Target, a cupin domain-containing protein from Acidaminococcus: MKAVHTPFSIVKENAYVPGCTVSQQLLMGPSAAFHAFSLAPRTDISPETYAYPKLLTVLDGAMTVQAGRTAFFLSQGNSLIVPLGVAFGVHTEGGAIYTELSTKEDLIMNLEAGQLFVFKDLVPTEARKIVNRDVVSSPHMKLALMGFGEGTGLTEHAAPGKALVMALEGKAVITYEGTDHLISAGESFVFDKGGRHAVTAQGPFKMALLLVLD

Starting minibinder: MIEFDIEVYDPEIGETFDIEVELDLDDDGDVVGIRIIIFGRRHSRLFIIRVERDGDEYIVSISRFDDFDDDDDDSRYLRRVAVTRDGEIRDLPL

Predicted starting complex, target first:
């Protein structure tokens, strides 16, 4: 949680605190909540059952997600949609920093609960094109994966709601309210509602966009 | 940044949690980040924080995350406080 409108690293902002679990509220909306969690070595989060889907993504370290009788081992870059109807918890031996998206919305992309995947592999980059693939799209939120061919970009426009850009691969320049910022894989950037922005790929670039709408 | 410690009772678990809340502020004094720190690896996603600015104070409402709908405020909020820039707190009605 750094100054708004500068690139930041979720991993660097959520350094382990010995013996503790840490959470960061990254983006909140009426139908979605997005958090980072930092679990110090040999800590855990107790099992609970949730009414809504949880999408977990490991950014650093490794962890085990225990969902009912099934254990899922996640390392950096792995994502998992946790099966509904069972209690799940998380534990780590060496520490883990991960994000959790909770949403009331249906997933558009054919992703199955209980199967590990890697977000950046779900969208390609293609020469002279921008590829957009929606994971969730509803009146209250959007989660999209975008692949930018070299030299492509999004021209300046206003954000329709508060948004979080997460660079997955490569580099781009984000122009926000007239100021240029270089963003690289592993960094994130916040747009306020109405914030004017452009994105210009510097080589092939992939990002996730999480947008919440009132 | 505003830092403060607060106790939160969770009736679903029957336990009281001592948590540290950190509010990151931008240059205008608006909250741009919220962190919750729980010692002893206790489950932090039991709590979600909403913050509203009221003049020189910040109204902090703490609830369990699994309640997206706000149909019954007293079942959603576990605690509400007003917080000064110096981290001093006073309780508010739920």

All structures and changes in binding described here were predicted by computation, and none was measured.

## G40Q and F65H

The G40Q/F65H mutant scored far above the starting design and became the baseline. Binder Q40 kept the glycine's backbone hydrogen bond with target G19 and added hydrogen bonds to target D44, while binder S44 gained bonds to the backbone of target D44 and S46. In another binder loop, F65 had rested against target H35. H65 kept that contact, reached target F37 and hydrogen-bonded to target E100, which a phenyl ring cannot do. Either substitution, or both, could have produced the gain.

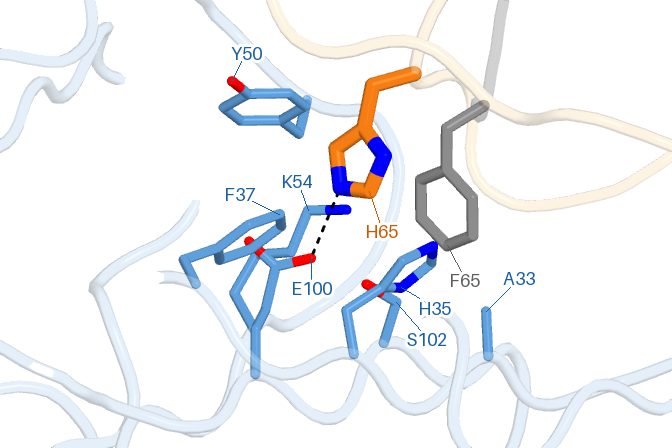
Binder F65H near target H35, F37 and E100, with the old side chain in gray, the new one in orange and target residues in blue. Throughout, dashed lines are the polar contacts of just the one model drawn; a bond that most other predictions lack is treated as absent in the text.

## F68W

F68W was predicted to be beneficial and was carried forward. In this binder loop, tryptophan covered the same target residues as phenylalanine: S31, A32, A33, Y52, S102, T103 and K104. Binder D69 gained a hydrogen bond to target Y52 and took over the salt bridge to target K104 from binder D70. The larger ring may have filled the site better and helped position its neighbor.

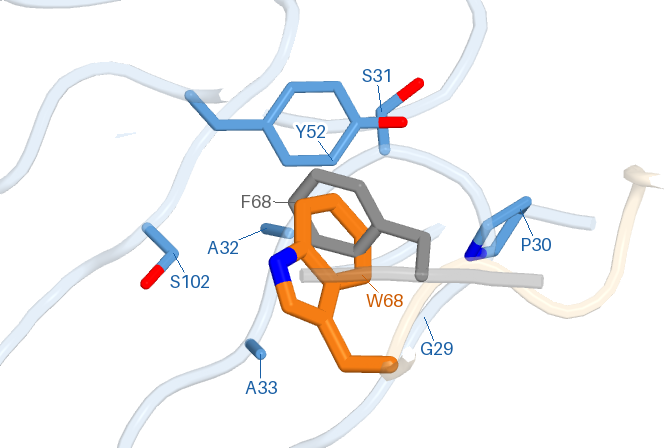
Binder F68W beside target S31, A32, A33, Y52 and S102.

## R45H and W68I

Predicted affinity was lower with R45H and W68I, so the baseline stood. Binder loop residue 45 exchanged a salt bridge with target E48 for a hydrogen bond. The smaller I68 no longer reached target S31 or A32, and binder D69 lost its hydrogen bond to target Y52. Weaker charge pairing and reduced coverage were both plausible causes.

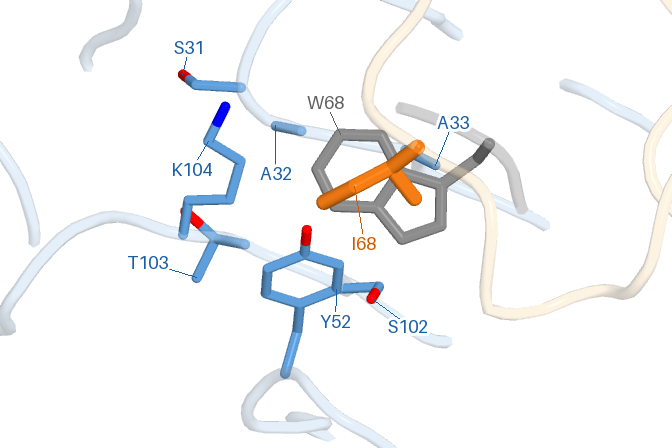
Binder W68I with target S31, A32, A33, Y52 and K104.

## I34V and R35I

Together, I34V and R35I were expected to hurt and were not kept. In the binder's third strand, V34 preserved the backbone pairing and packing with target Q25. Binder I35 still lay against target Q24 but lacked arginine's hydrogen bond to the backbone of target E13, a possible source of the decline. Elsewhere, binder V32 lost contact with target V4, and binder D66 lost its salt bridge to target K54.

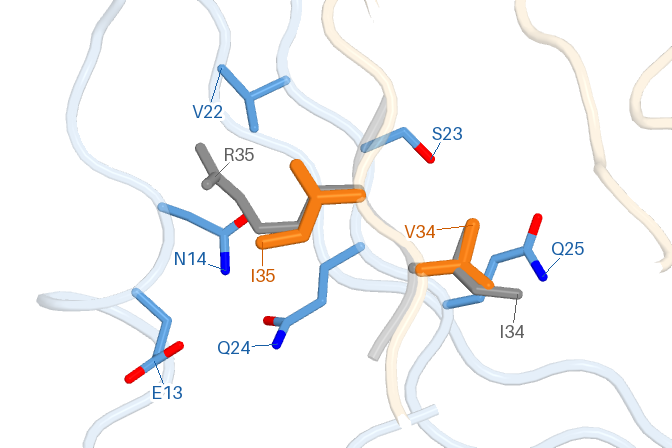
Binder R35I and I34V alongside target E13, Q24 and Q25.

## I38Q

I38Q was predicted to be neutral and was not adopted. Both residues joined the binder's third strand to target T21 through backbone hydrogen bonding, which needs no particular side chain. Binder I37 lost contact with target V17 at no evident cost.

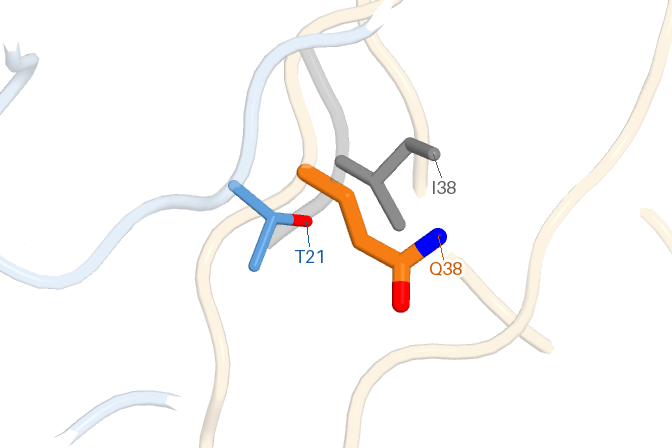
Binder I38Q opposite target T21.

## I36Q, I49L and H65L

The mutant combining I36Q, I49L and H65L scored far below the baseline and was discarded. Binder strand positions 36 and 49 kept their backbone bonds to target S23 and Q25, respectively, and Q36 added a hydrogen bond to S23. Binder L65, however, only grazed the target, giving up histidine's packing against target H35, F37 and E100 and its hydrogen bond to E100. A poor match between leucine and this aromatic, partly polar site seemed the likeliest cause, although H65L was not tested alone.

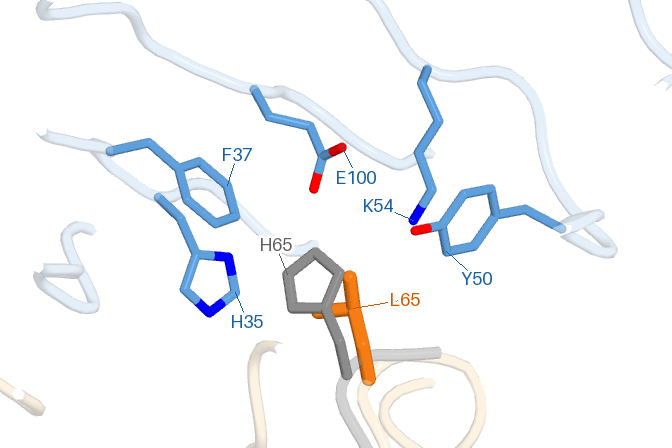
Binder H65L among target H35, F37, Y50, K54 and E100.

## R35E and H43S

R35E with H43S was predicted to be strongly deleterious, and neither was retained. Binder E35 still contacted target Q24, but the hydrogen bond to the backbone of target E13 gave way to a close approach between negative charges. Binder loop position 43 made only marginal contact with target S46 before and after. Repulsion at position 35 was therefore the more plausible explanation.

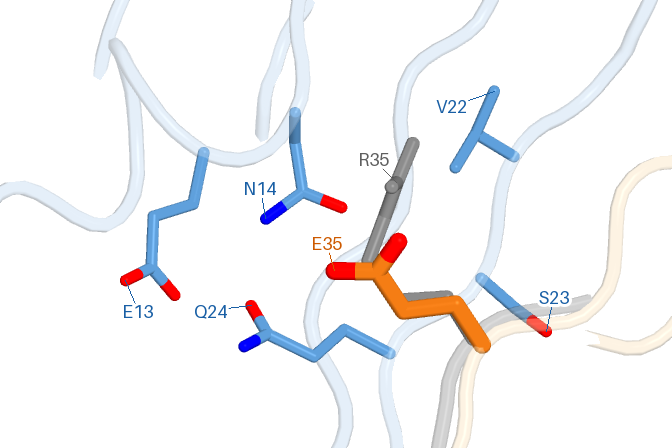
Binder R35E near target E13, N14 and Q24.

## L25F, D26N and R85G

L25F, D26N and R85G left predicted affinity about the same, and the baseline was unchanged. The binder's second strand lost the backbone bond from L25 to target K2 and the faint contact from D26 to target M1. Binder loop position 85 had no persistent contact in either form. The target's N-terminal tip thus appeared to contribute little through these interactions.

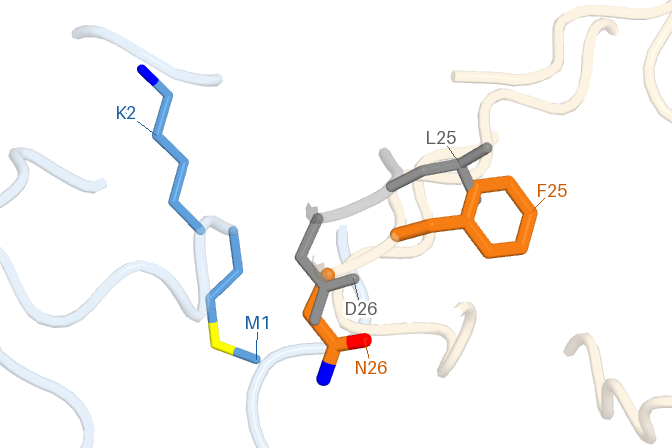
Binder L25F and D26N beside target M1 and K2.

## I49T

The I49T mutant scored about level with the baseline and was set aside. This position in the binder's fourth strand bonded to target Q25 through its backbone, which threonine also allowed. Contacts shifted in the preceding loop without net effect: binder S44 traded a hydrogen bond to target D44 for one to target T21, and binder L46 lost its packing against target I45.

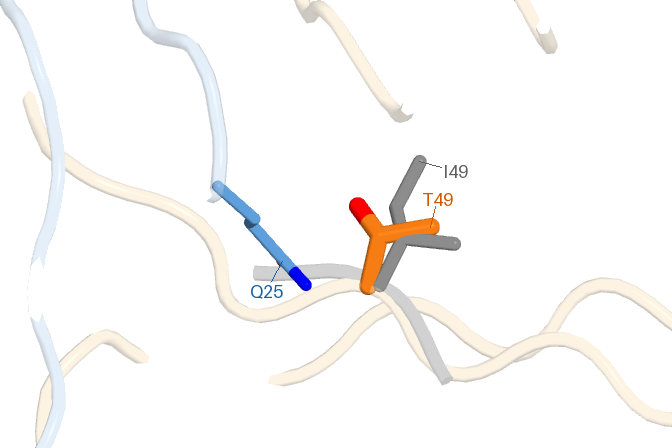
Binder I49T next to target Q25.

## I38A

I38A was expected neither to help nor to hurt and was not carried forward. Alanine maintained the backbone bond to target T21. Together with I38Q, this suggested that the binder needed neither bulk nor hydrophobicity at this position.

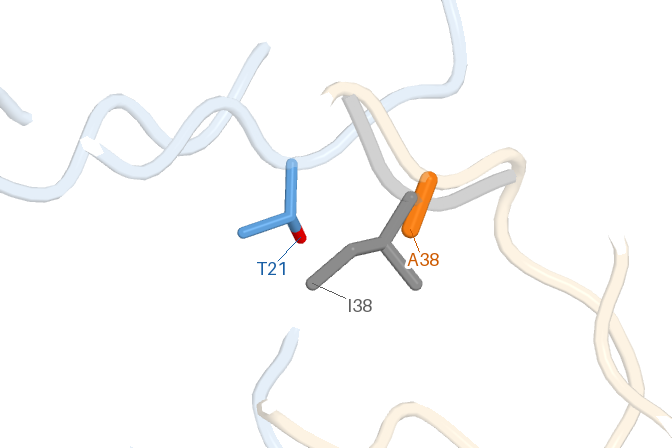
Binder I38A opposite target T21.

## I37K, I38G and I48S

With I37K, I38G and I48S, the mutant was expected to be a much weaker binder and was rejected. It adopted a different pose. Binder position 37 left target V17 and C20 for H157, binder G38 lost the pairing with target T21, and binder position 48 moved from light contact with target Q25 and H35 to K129 and V131. Placing a charge at a hydrophobic contact and a flexible glycine within a strand may have undermined the original pairing, but the individual effects were not separated.

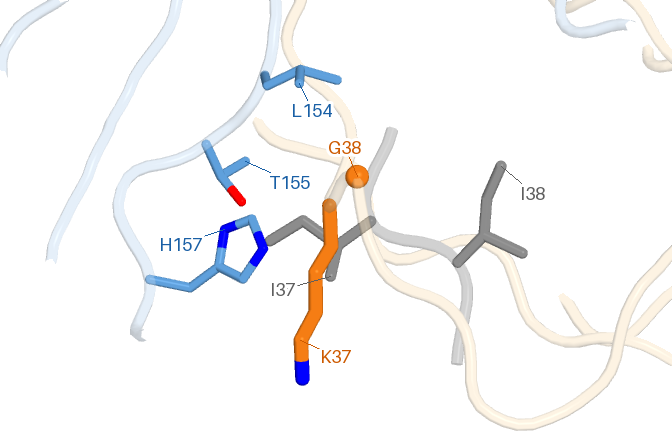
Binder I37K and I38G near target L154, T155 and H157, with the old binder superimposed on the new pose.

## I34V, I36M and S44N

Predicted affinity was higher with I34V, I36M and S44N, and this mutant became the baseline. Binder V34 and M36 preserved backbone pairing with target Q25 and S23, although V34 no longer packed against Q25. In the loop, binder N44 kept the bonds to target S46 and hydrogen-bonded to the side chain of target D44, whereas serine had engaged its backbone. Binder Q40 released that side chain and gained a hydrogen bond to target T21 and packing against target G19. The reorganized polar network may have supplied the benefit, though no substitution could be credited alone.

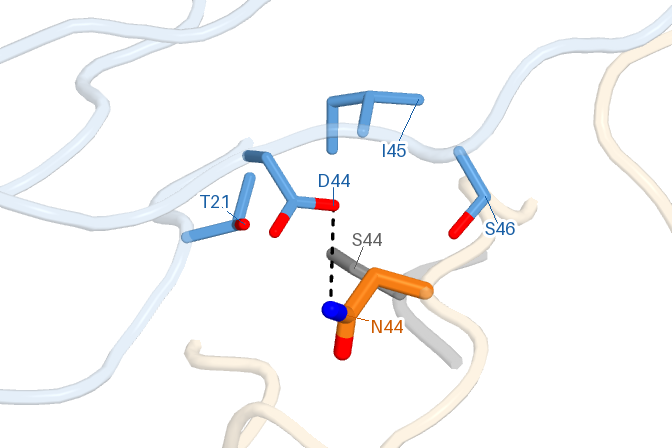
Binder S44N with target T21, D44, I45 and S46.

## Q40K, H43G and L46Y

The loop substitutions Q40K, H43G and L46Y were predicted to be deleterious as a set and were dropped. Binder K40 lost glutamine's hydrogen bonds to target G19, T21 and D44, and binder N44 lost part of its bonding as well. Binder Y46 kept leucine's packing against target F37 and I45 and added a hydrogen bond to target Y98, while binder G43 and R41 also formed new bonds. These additions apparently did not offset the disrupted network.

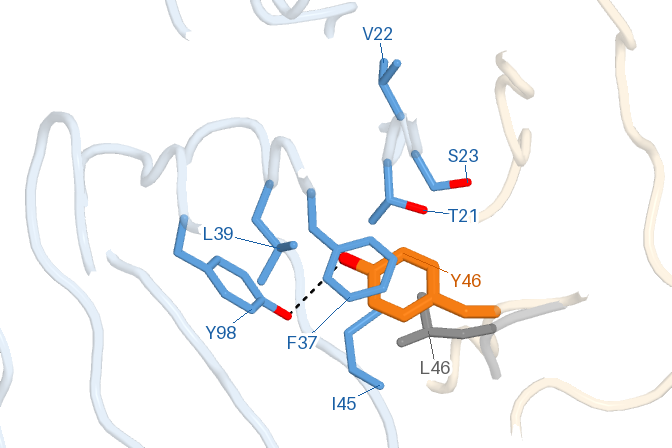
Binder L46Y among target S23, F37, I45 and Y98.

## M36Y, I38S and W68Y

The M36Y/I38S/W68Y mutant scored below the baseline, which remained in place. Both strand substitutions preserved backbone pairing, and binder Y36 added packing against target S23. Binder Y68 shifted toward target M28 and hydrogen-bonded to the backbone of target G29, abandoning tryptophan's contacts with target S31, Y52, S102 and K104. As with W68I, reduced coverage of this patch was a plausible cause, confounded by the accompanying substitutions.

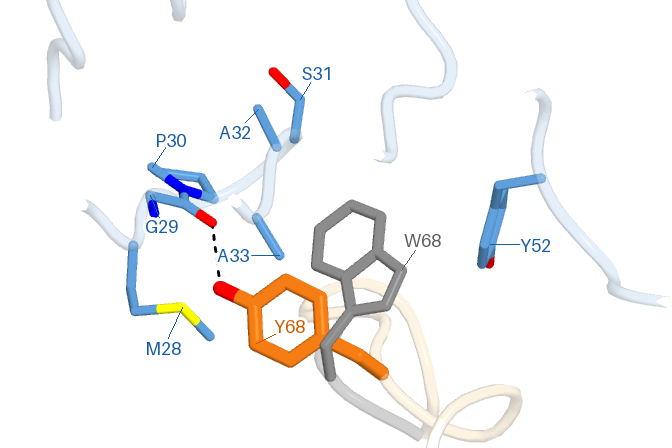
Binder W68Y near target M28, G29, A32, A33 and Y52.

## S63A

S63A made no appreciable difference to predicted affinity and was not kept. This position in the binder's fifth strand had no lasting target contact as either serine or alanine, consistent with the neutral result.

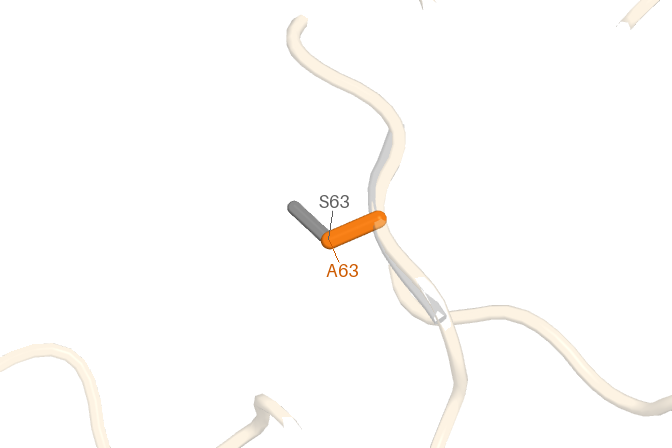
Binder S63A, with no target residue close enough to be drawn.

## Final design and target preferences

The best design carried I34V, I36M, G40Q, S44N, F65H and F68W. It scored far above the start, and its interface was predicted with confidence.

Final sequence: MIEFDIEVYDPEIGETFDIEVELDLDDDGDVVGVRMIIFQRRHNRLFIIRVERDGDEYIVSISRHDDWDDDDDDSRYLRRVAVTRDGEIRDLPL

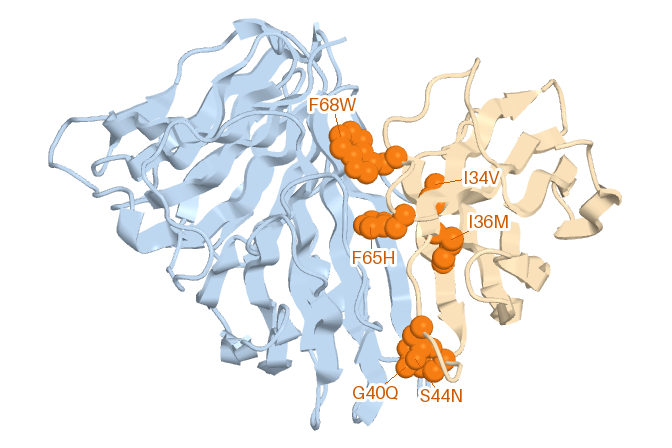
The final complex, with the target in pale blue, the binder in pale orange and side chains that differ from the start as orange spheres.

The predictions favored a binder strand whose positions 34, 36 and 38 paired through the backbone with target Q25, S23 and T21. Along it, they favored hydrophobic I37 against target C20, and arginine at binder position 35, near target E13 and Q24. Binder positions 38 and 49, which bonded through the backbone, tolerated the single substitutions tried.

Beyond the strand, the preferred binder had neutral amides at positions 40 and 44, hydrogen-bonding around target T21, D44 and S46, and a positive residue at 45 facing target E48. It also had histidine at 65, combining ring packing with a bond to target E100, and tryptophan at 68, spanning target S31 to A33, Y52 and K104. Of these preferences, only tryptophan over phenylalanine was isolated by a single substitution.

The combined mutants suggested avoiding an acidic or aliphatic residue at binder position 35, lysine at 37 together with glycine at 38, lysine at 40, leucine at 65, and side chains smaller than tryptophan at 68.